Engineer: The target is a phage protein from Lactobacillaceae: MSDDELLLILKTNLGISSTTRDTYLKPLLKSTRDELVNQKGIPVDDVTSEMFLVDLTAFRYRNRGEGVMPRNLAYRLHNLMIHRQGEQSRAASTDGGGD

The starting nanobody, numbered sequentially, is: EVQLQASGGGLVQAGGSLRLSCAASGSIRSLVFEAWYRQSPGKERELVAKSIVGRESYADSVKGRFTISNDAAKNTVDLQMNSLKPEDTAVYYCNAVAMIGPSGYNLLSNVWGQGTQVTVSS

Modelled complex:
Amino acid sequence: MSDDELLLILKTNLGISSTTRDTYLKPLLKSTRDELVNQKGIPVDDVTSEMFLVDLTAFRYRNRGEGVMPRNLAYRLHNLMIHRQGEQSRAASTDGGGD
Amino acid sequence: EVQLQASGGGLVQAGGSLRLSCAASGSIRSLVFEAWYRQSPGKERELVAKSIVGRESYADSVKGRFTISNDAAKNTVDLQMNSLKPEDTAVYYCNAVAMIGPSGYNLLSNVWGQGTQVTVSS
């Protein structure tokens, strides 16, 4: 999805119907994406990772960029990182695996 | 918790119509993203239609023939497929993002349904 499409979902999650907050929400979404991609190694290229991005951005909006990540988001982040490790491991091995 | 059940597939003659339906179950406040994908043998899964907060878009190969729609009261998303062609033969998958969570906190859950076979004979 594009960032404009993700912004629509983000605003729906936040209960925001106007464009008044877009000048804040757009950069917040972008910086949160950059953190996931550049610091966590999560490319945010599928719906599952994109919805995590939106939920993390919403959390940061509600807490003004402060606070400890809630347990539910930390669990989803952990699962996204494990899934990437599993994909990298399978891509590195041939089908039929070796000993 | 949230589950999707796809139905409505089958065998149809070229030029015919089918309606696929996808029902979401569980504790759901709303659906905010709904999509239909398809996969033919030997090909990658492709997006057919999506709706993002009610904004619809379609793959070029199905524009004017397929229509995505939803029923917010039943948490269902349908794909009406008209003027079907043999190249539409595929396993069709529904995908949705449900807004869930306790009052005051909204979380987004990405969910996939099982595939339903559509076969279009010439």

Analyst: Every structure and binding effect here is computed, not measured.

Engineer: In what direction, if any, would N95L/L108F move binding?

Analyst: Sharply downward, as predicted. In the binder's CDR3, Asn95 only grazes target Val47, while Leu108 nestles against target Ile9, Met51, Val54 and Asp55. Phenylalanine may fit that largely hydrophobic patch poorly, but the variant has no reliable pose to check.

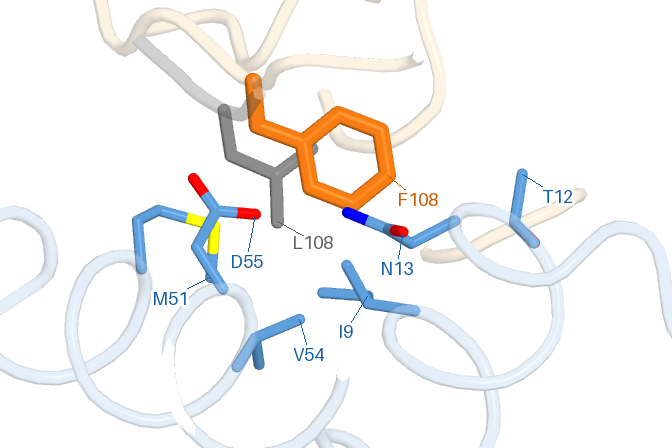
L108F near target Ile9, Met51, Val54 and Asp55, with the old side chain gray, the new orange and target residues blue. Here and below, any dashes link polar atoms that lie close in one sampled model; some don't hold up in repeat predictions, and the text doesn't count them.

Engineer: Is K50Y/R55F/N106H a stronger or weaker binder than the incumbent?

Analyst: Much weaker, by prediction. In CDR2, Lys50 forms a salt bridge with target Glu5, which tyrosine cannot, and Arg55 rests on target Leu8. CDR3's Asn106 hydrogen-bonds with target Asn13. No dependable pose emerges to show which change matters.

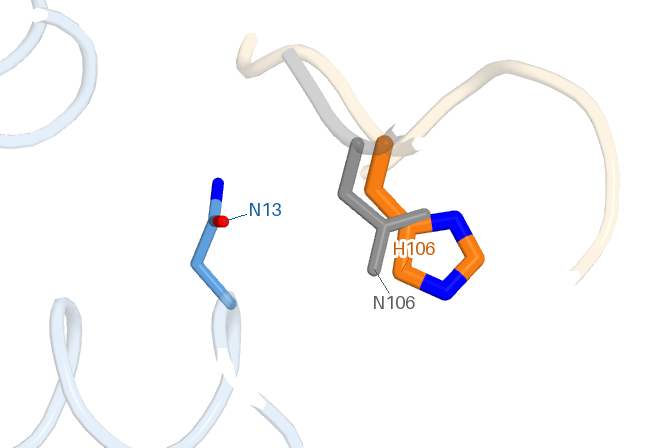
N106H beside target Asn13.

Engineer: With I52V/L108A, would the binder hold on more firmly?

Analyst: No, less firmly in the model. CDR2's residue 52 keeps target Glu5 and Ile9 but loses Met1. Ala108 keeps its backbone hydrogen bond to target Asp55 but packs only against Met51. Shortening both side chains probably leaves hydrophobic surface uncovered.

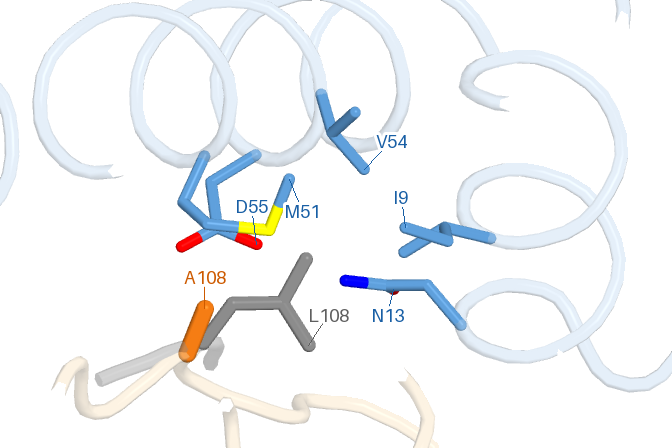
L108A near target Ile9, Met51, Val54 and Asp55.

Engineer: Describe how R55Y/N110Y binds compared with the incumbent.

Analyst: It is predicted to bind more weakly. Tyr55 meets target Leu8 as arginine does. In CDR3, Tyr110 lies against target Val47 and Thr48 but lacks Asn110's hydrogen bond to Thr48, which may contribute.

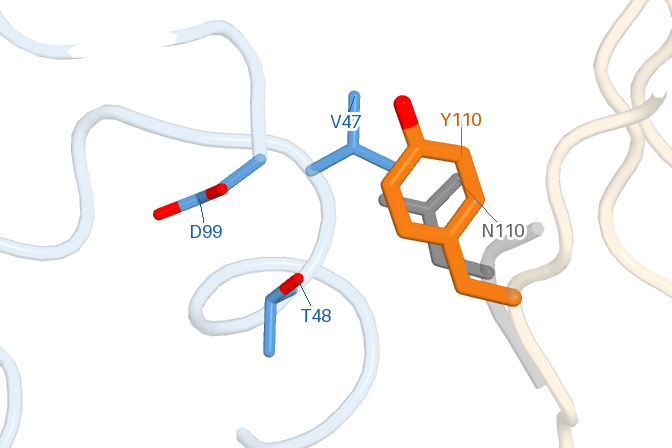
N110Y beside target Val47 and Thr48.

Engineer: Is F33P/L107W an upgrade?

Analyst: No, a large predicted downgrade. CDR1's Phe33 covers target Met1, and CDR3's Leu107 skims target Asp55, Asn72 and Arg76. Proline could distort the backbone, or tryptophan could crowd the interface, but the variant's placement is too uncertain to tell.

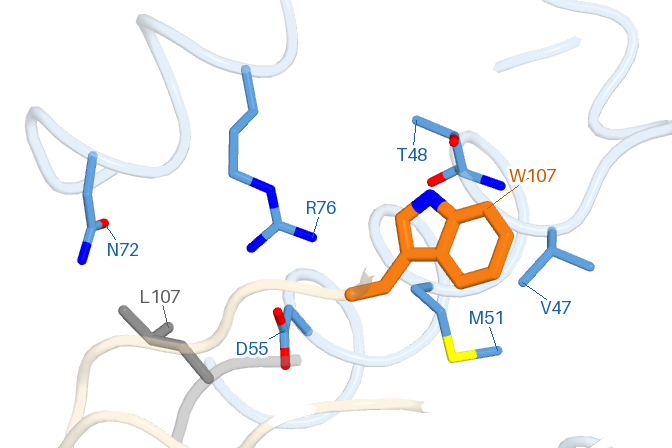
L107W laid onto the incumbent's pose, near target Asp55, Asn72 and Arg76.

Engineer: Would V53L/P102E be expected to raise or lower binding?

Analyst: Raise it, most likely, so this becomes the incumbent. In CDR2, Leu53 keeps valine's contacts with target Leu8 and Ile9 and also reaches Thr12. CDR3's residue 102 has no lasting contact either way, but binder Met99, Tyr105 and Leu107 now meet target Thr12, Arg62 and Asp55, respectively. Fuller coverage of the target helices plausibly helps, though neither mutation is tested alone.

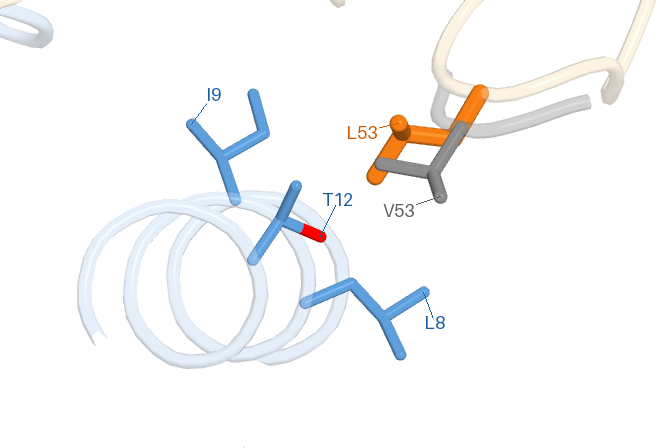
V53L beside target Leu8, Ile9 and Thr12.

Engineer: Which way would V97Q/L107Y move binding?

Analyst: The prediction is steeply downward. In CDR3, Gln97 adds target Val47 to valine's Met51 contact, and Tyr107 adds target Leu73 to leucine's Asp55 and Asn72. However, a polar amide now sits against hydrophobic residues, and binder Leu108 loses a backbone hydrogen bond to target Arg76. Either could outweigh the extra packing.

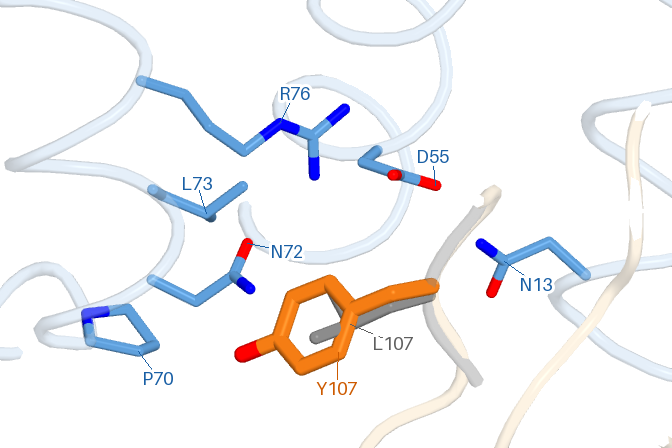
L107Y near target Asp55, Asn72, Leu73 and Arg76.

Engineer: Is F33L/I52L/L107H stronger or weaker than the incumbent?

Analyst: Weaker, as modelled. Leu33 loses target Val47 and only brushes Met1, Leu52 loses Met1 too, and His107 loosens leucine's hold on target Asp55 and Asn72. The combined loss of packing may explain it.

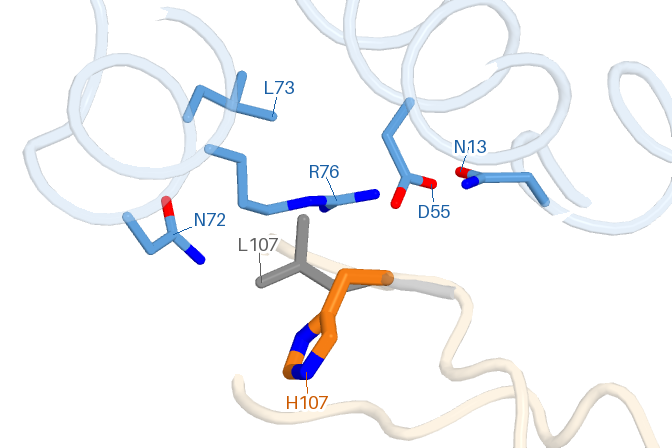
L107H near target Asp55, Asn72 and Arg76.

Engineer: Would R55Y/L108N give a firmer grip?

Analyst: No, a looser one is predicted. Residue 55 still touches target Leu8. Asn108 gains a side-chain hydrogen bond to target Asp55 but gives up Ile9 and Val54, suggesting that a polar bond is a poor substitute for hydrophobic packing here.

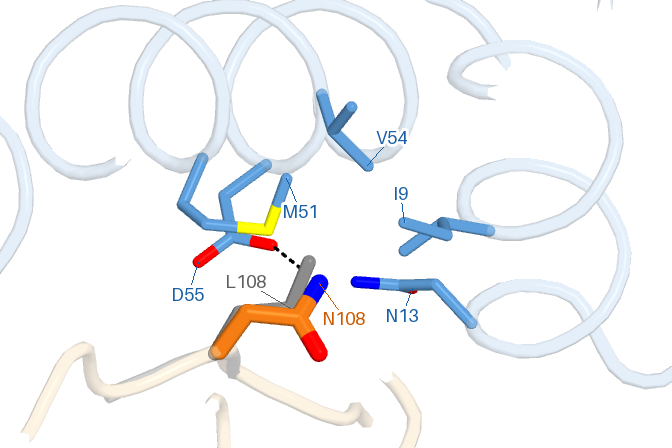
L108N near target Ile9, Met51, Val54 and Asp55.

Engineer: How does F33L/E56I/S109D compare with the incumbent?

Analyst: It is predicted to bind more tightly and becomes the new incumbent. Leu33 keeps target Met1 but loses Val47, and Leu108's backbone bond to target Arg76 disappears. Residues 56 in CDR2 and 109 in CDR3 make no stable contact before or after. The contacts don't explain this gain.

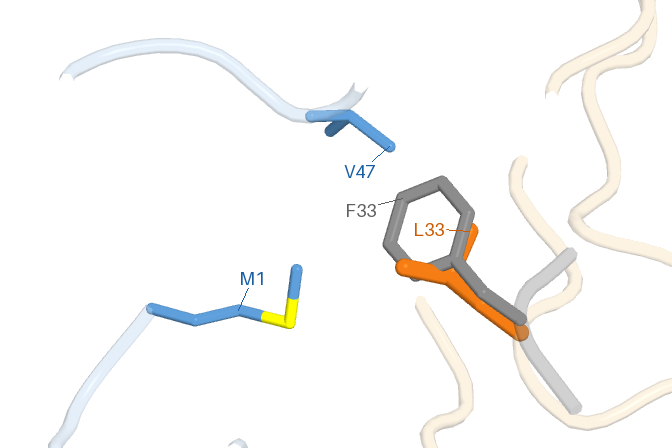
F33L near target Met1 and Val47.

Engineer: Does N106Y/L108F count as an upgrade?

Analyst: No, a major downgrade in the model. Tyr106 keeps its own backbone's bond to target Asn13 but loses asparagine's bond to that residue's backbone. Phe108 trades packing on target Asp55 for Asn13, and binder Tyr105 loses its packing on target Arg62 and hydrogen bond to Asn72. The bulky rings may displace the loop.

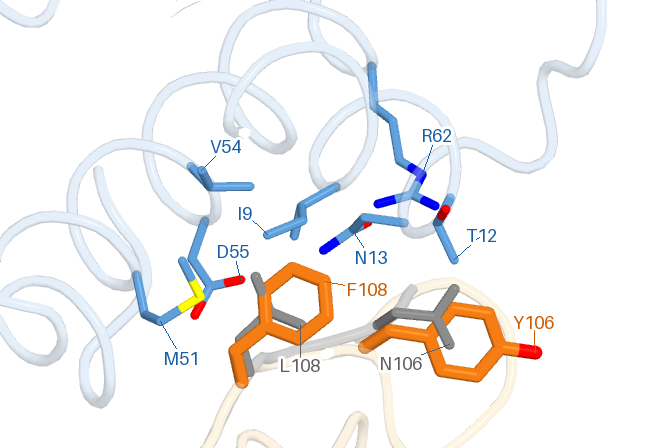
N106Y/L108F near target Ile9, Asn13, Met51, Asp55 and Arg62.

Engineer: Should Y105M/L107F/L108R raise or lower binding?

Analyst: Lower it greatly, the model suggests, and no trustworthy pose appears. Methionine cannot replace Tyr105's hydroxyl, phenylalanine enlarges the side chain beside target Asp55, and arginine would bring charge into Leu108's hydrophobic patch. That last change is a plausible but unproven cause.

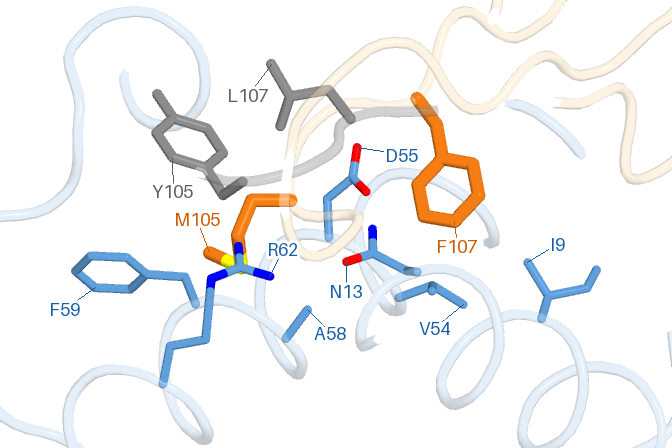
Y105M/L107F laid onto the incumbent's pose, near target Asp55, Phe59 and Arg62.

Engineer: Where would L33Y/L53I/N106Y take binding?

Analyst: Downward, by prediction. Tyr33 adds target Val47 to Met1, and Ile53 touches the same target residues as leucine. Tyr106 again lacks the bond to target Asn13's backbone, which hints that asparagine's amide matters.

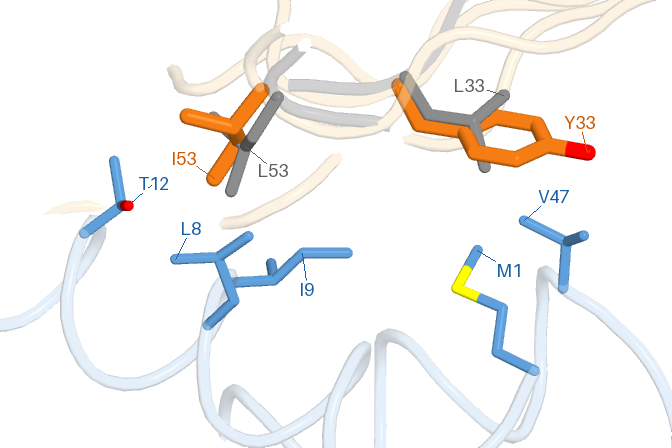
L33Y/L53I near target Met1, Leu8, Ile9, Thr12 and Val47.

Engineer: Is L53P/L107Q the stronger or weaker binder?

Analyst: Far weaker, as computed. Pro53 hardly reaches target Leu8, Ile9 or Thr12, and neighboring Ile52 loses target Met1 and Ile9, so proline may reshape CDR2. Gln107 swaps packing on target Asp55 for a hydrogen bond to Asn72. Neither that nor a regained salt bridge from binder Lys50 to target Glu5 appears to compensate.

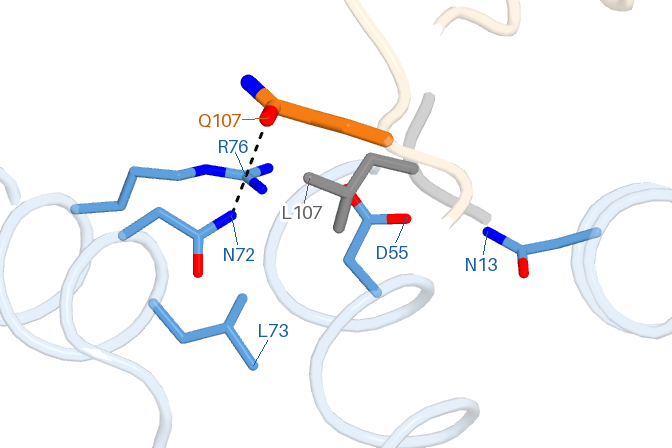
L107Q near target Asp55, Asn72 and Arg76.

Engineer: Would Y105P/L107F make the binder hold more firmly?

Analyst: No, about as firmly as before in the model, so the incumbent stays. Pro105 loses the hydrogen bond to target Asn72 and most contact with Arg62. Phe107 extends from target Asp55 to Pro70, Asn72 and Leu73, and Leu108's backbone regains target Arg76. Gains and losses may cancel.

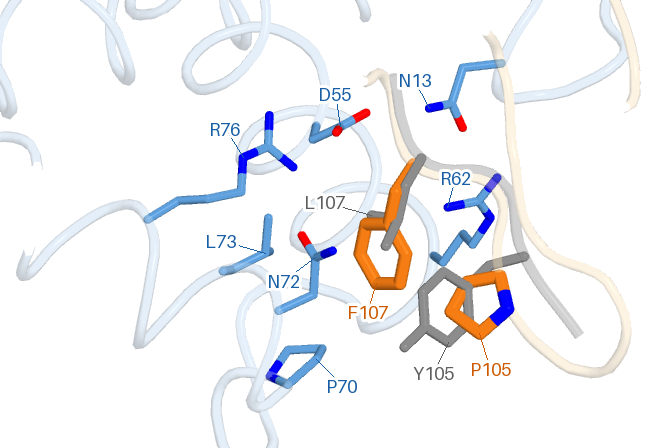
Y105P/L107F near target Asp55, Arg62, Pro70, Asn72 and Leu73.

Engineer: Describe how I52V/L108N binds relative to the incumbent.

Analyst: Much more weakly, it is predicted. Val52 loses target Met1, while Asn108 again surrenders target Ile9 and Val54 for a hydrogen bond to Asp55. The lost hydrophobic packing probably dominates, even with binder Lys50 pairing with target Glu5.

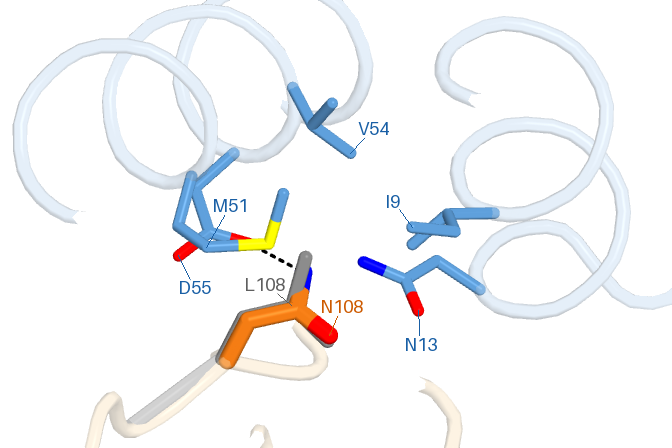
L108N beside target Ile9, Met51, Val54 and Asp55.

Engineer: Which design is best overall?

Analyst: The one carrying F33L/V53L/E56I/P102E/S109D, with a confidently modelled interface and far better predicted binding than the start: EVQLQASGGGLVQAGGSLRLSCAASGSIRSLVLEAWYRQSPGKERELVAKSILGRISYADSVKGRFTISNDAAKNTVDLQMNSLKPEDTAVYYCNAVAMIGESGYNLLDNVWGQGTQVTVSS

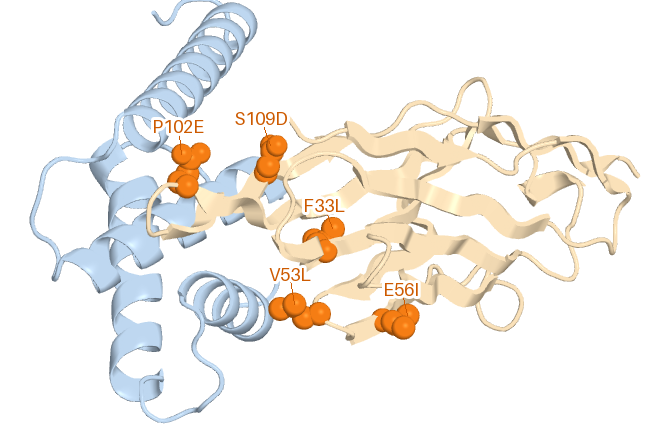
The final complex, target pale blue and binder pale orange, with side chains that differ from the start as orange spheres.

Engineer: What does this target want from a binder?

Analyst: The predictions favor aliphatic side chains against its helices. Binder Leu108 covers target Ile9, Met51 and Val54 while its backbone bonds to Asp55, and every variant replacing it fares worse. Ile52 and Leu53 cover target Met1, Glu5, Leu8, Ile9 and Thr12, supported by Leu33 on Met1, Val97 on Met51 and Met99 on Thr12. Small amides suit binder positions 106 and 110, which hydrogen-bond to target Asn13 and Thr48. Binder Tyr105 and Leu107 contribute too, but proline and phenylalanine together serve about as well.

Because mutations always come in groups, the cautions are inferences. The predictions disfavor shrinking residue 52, proline at 33 or 53, aromatic rings at 106 or 110, and small, aromatic, polar or charged replacements at 108, even when these add a hydrogen bond.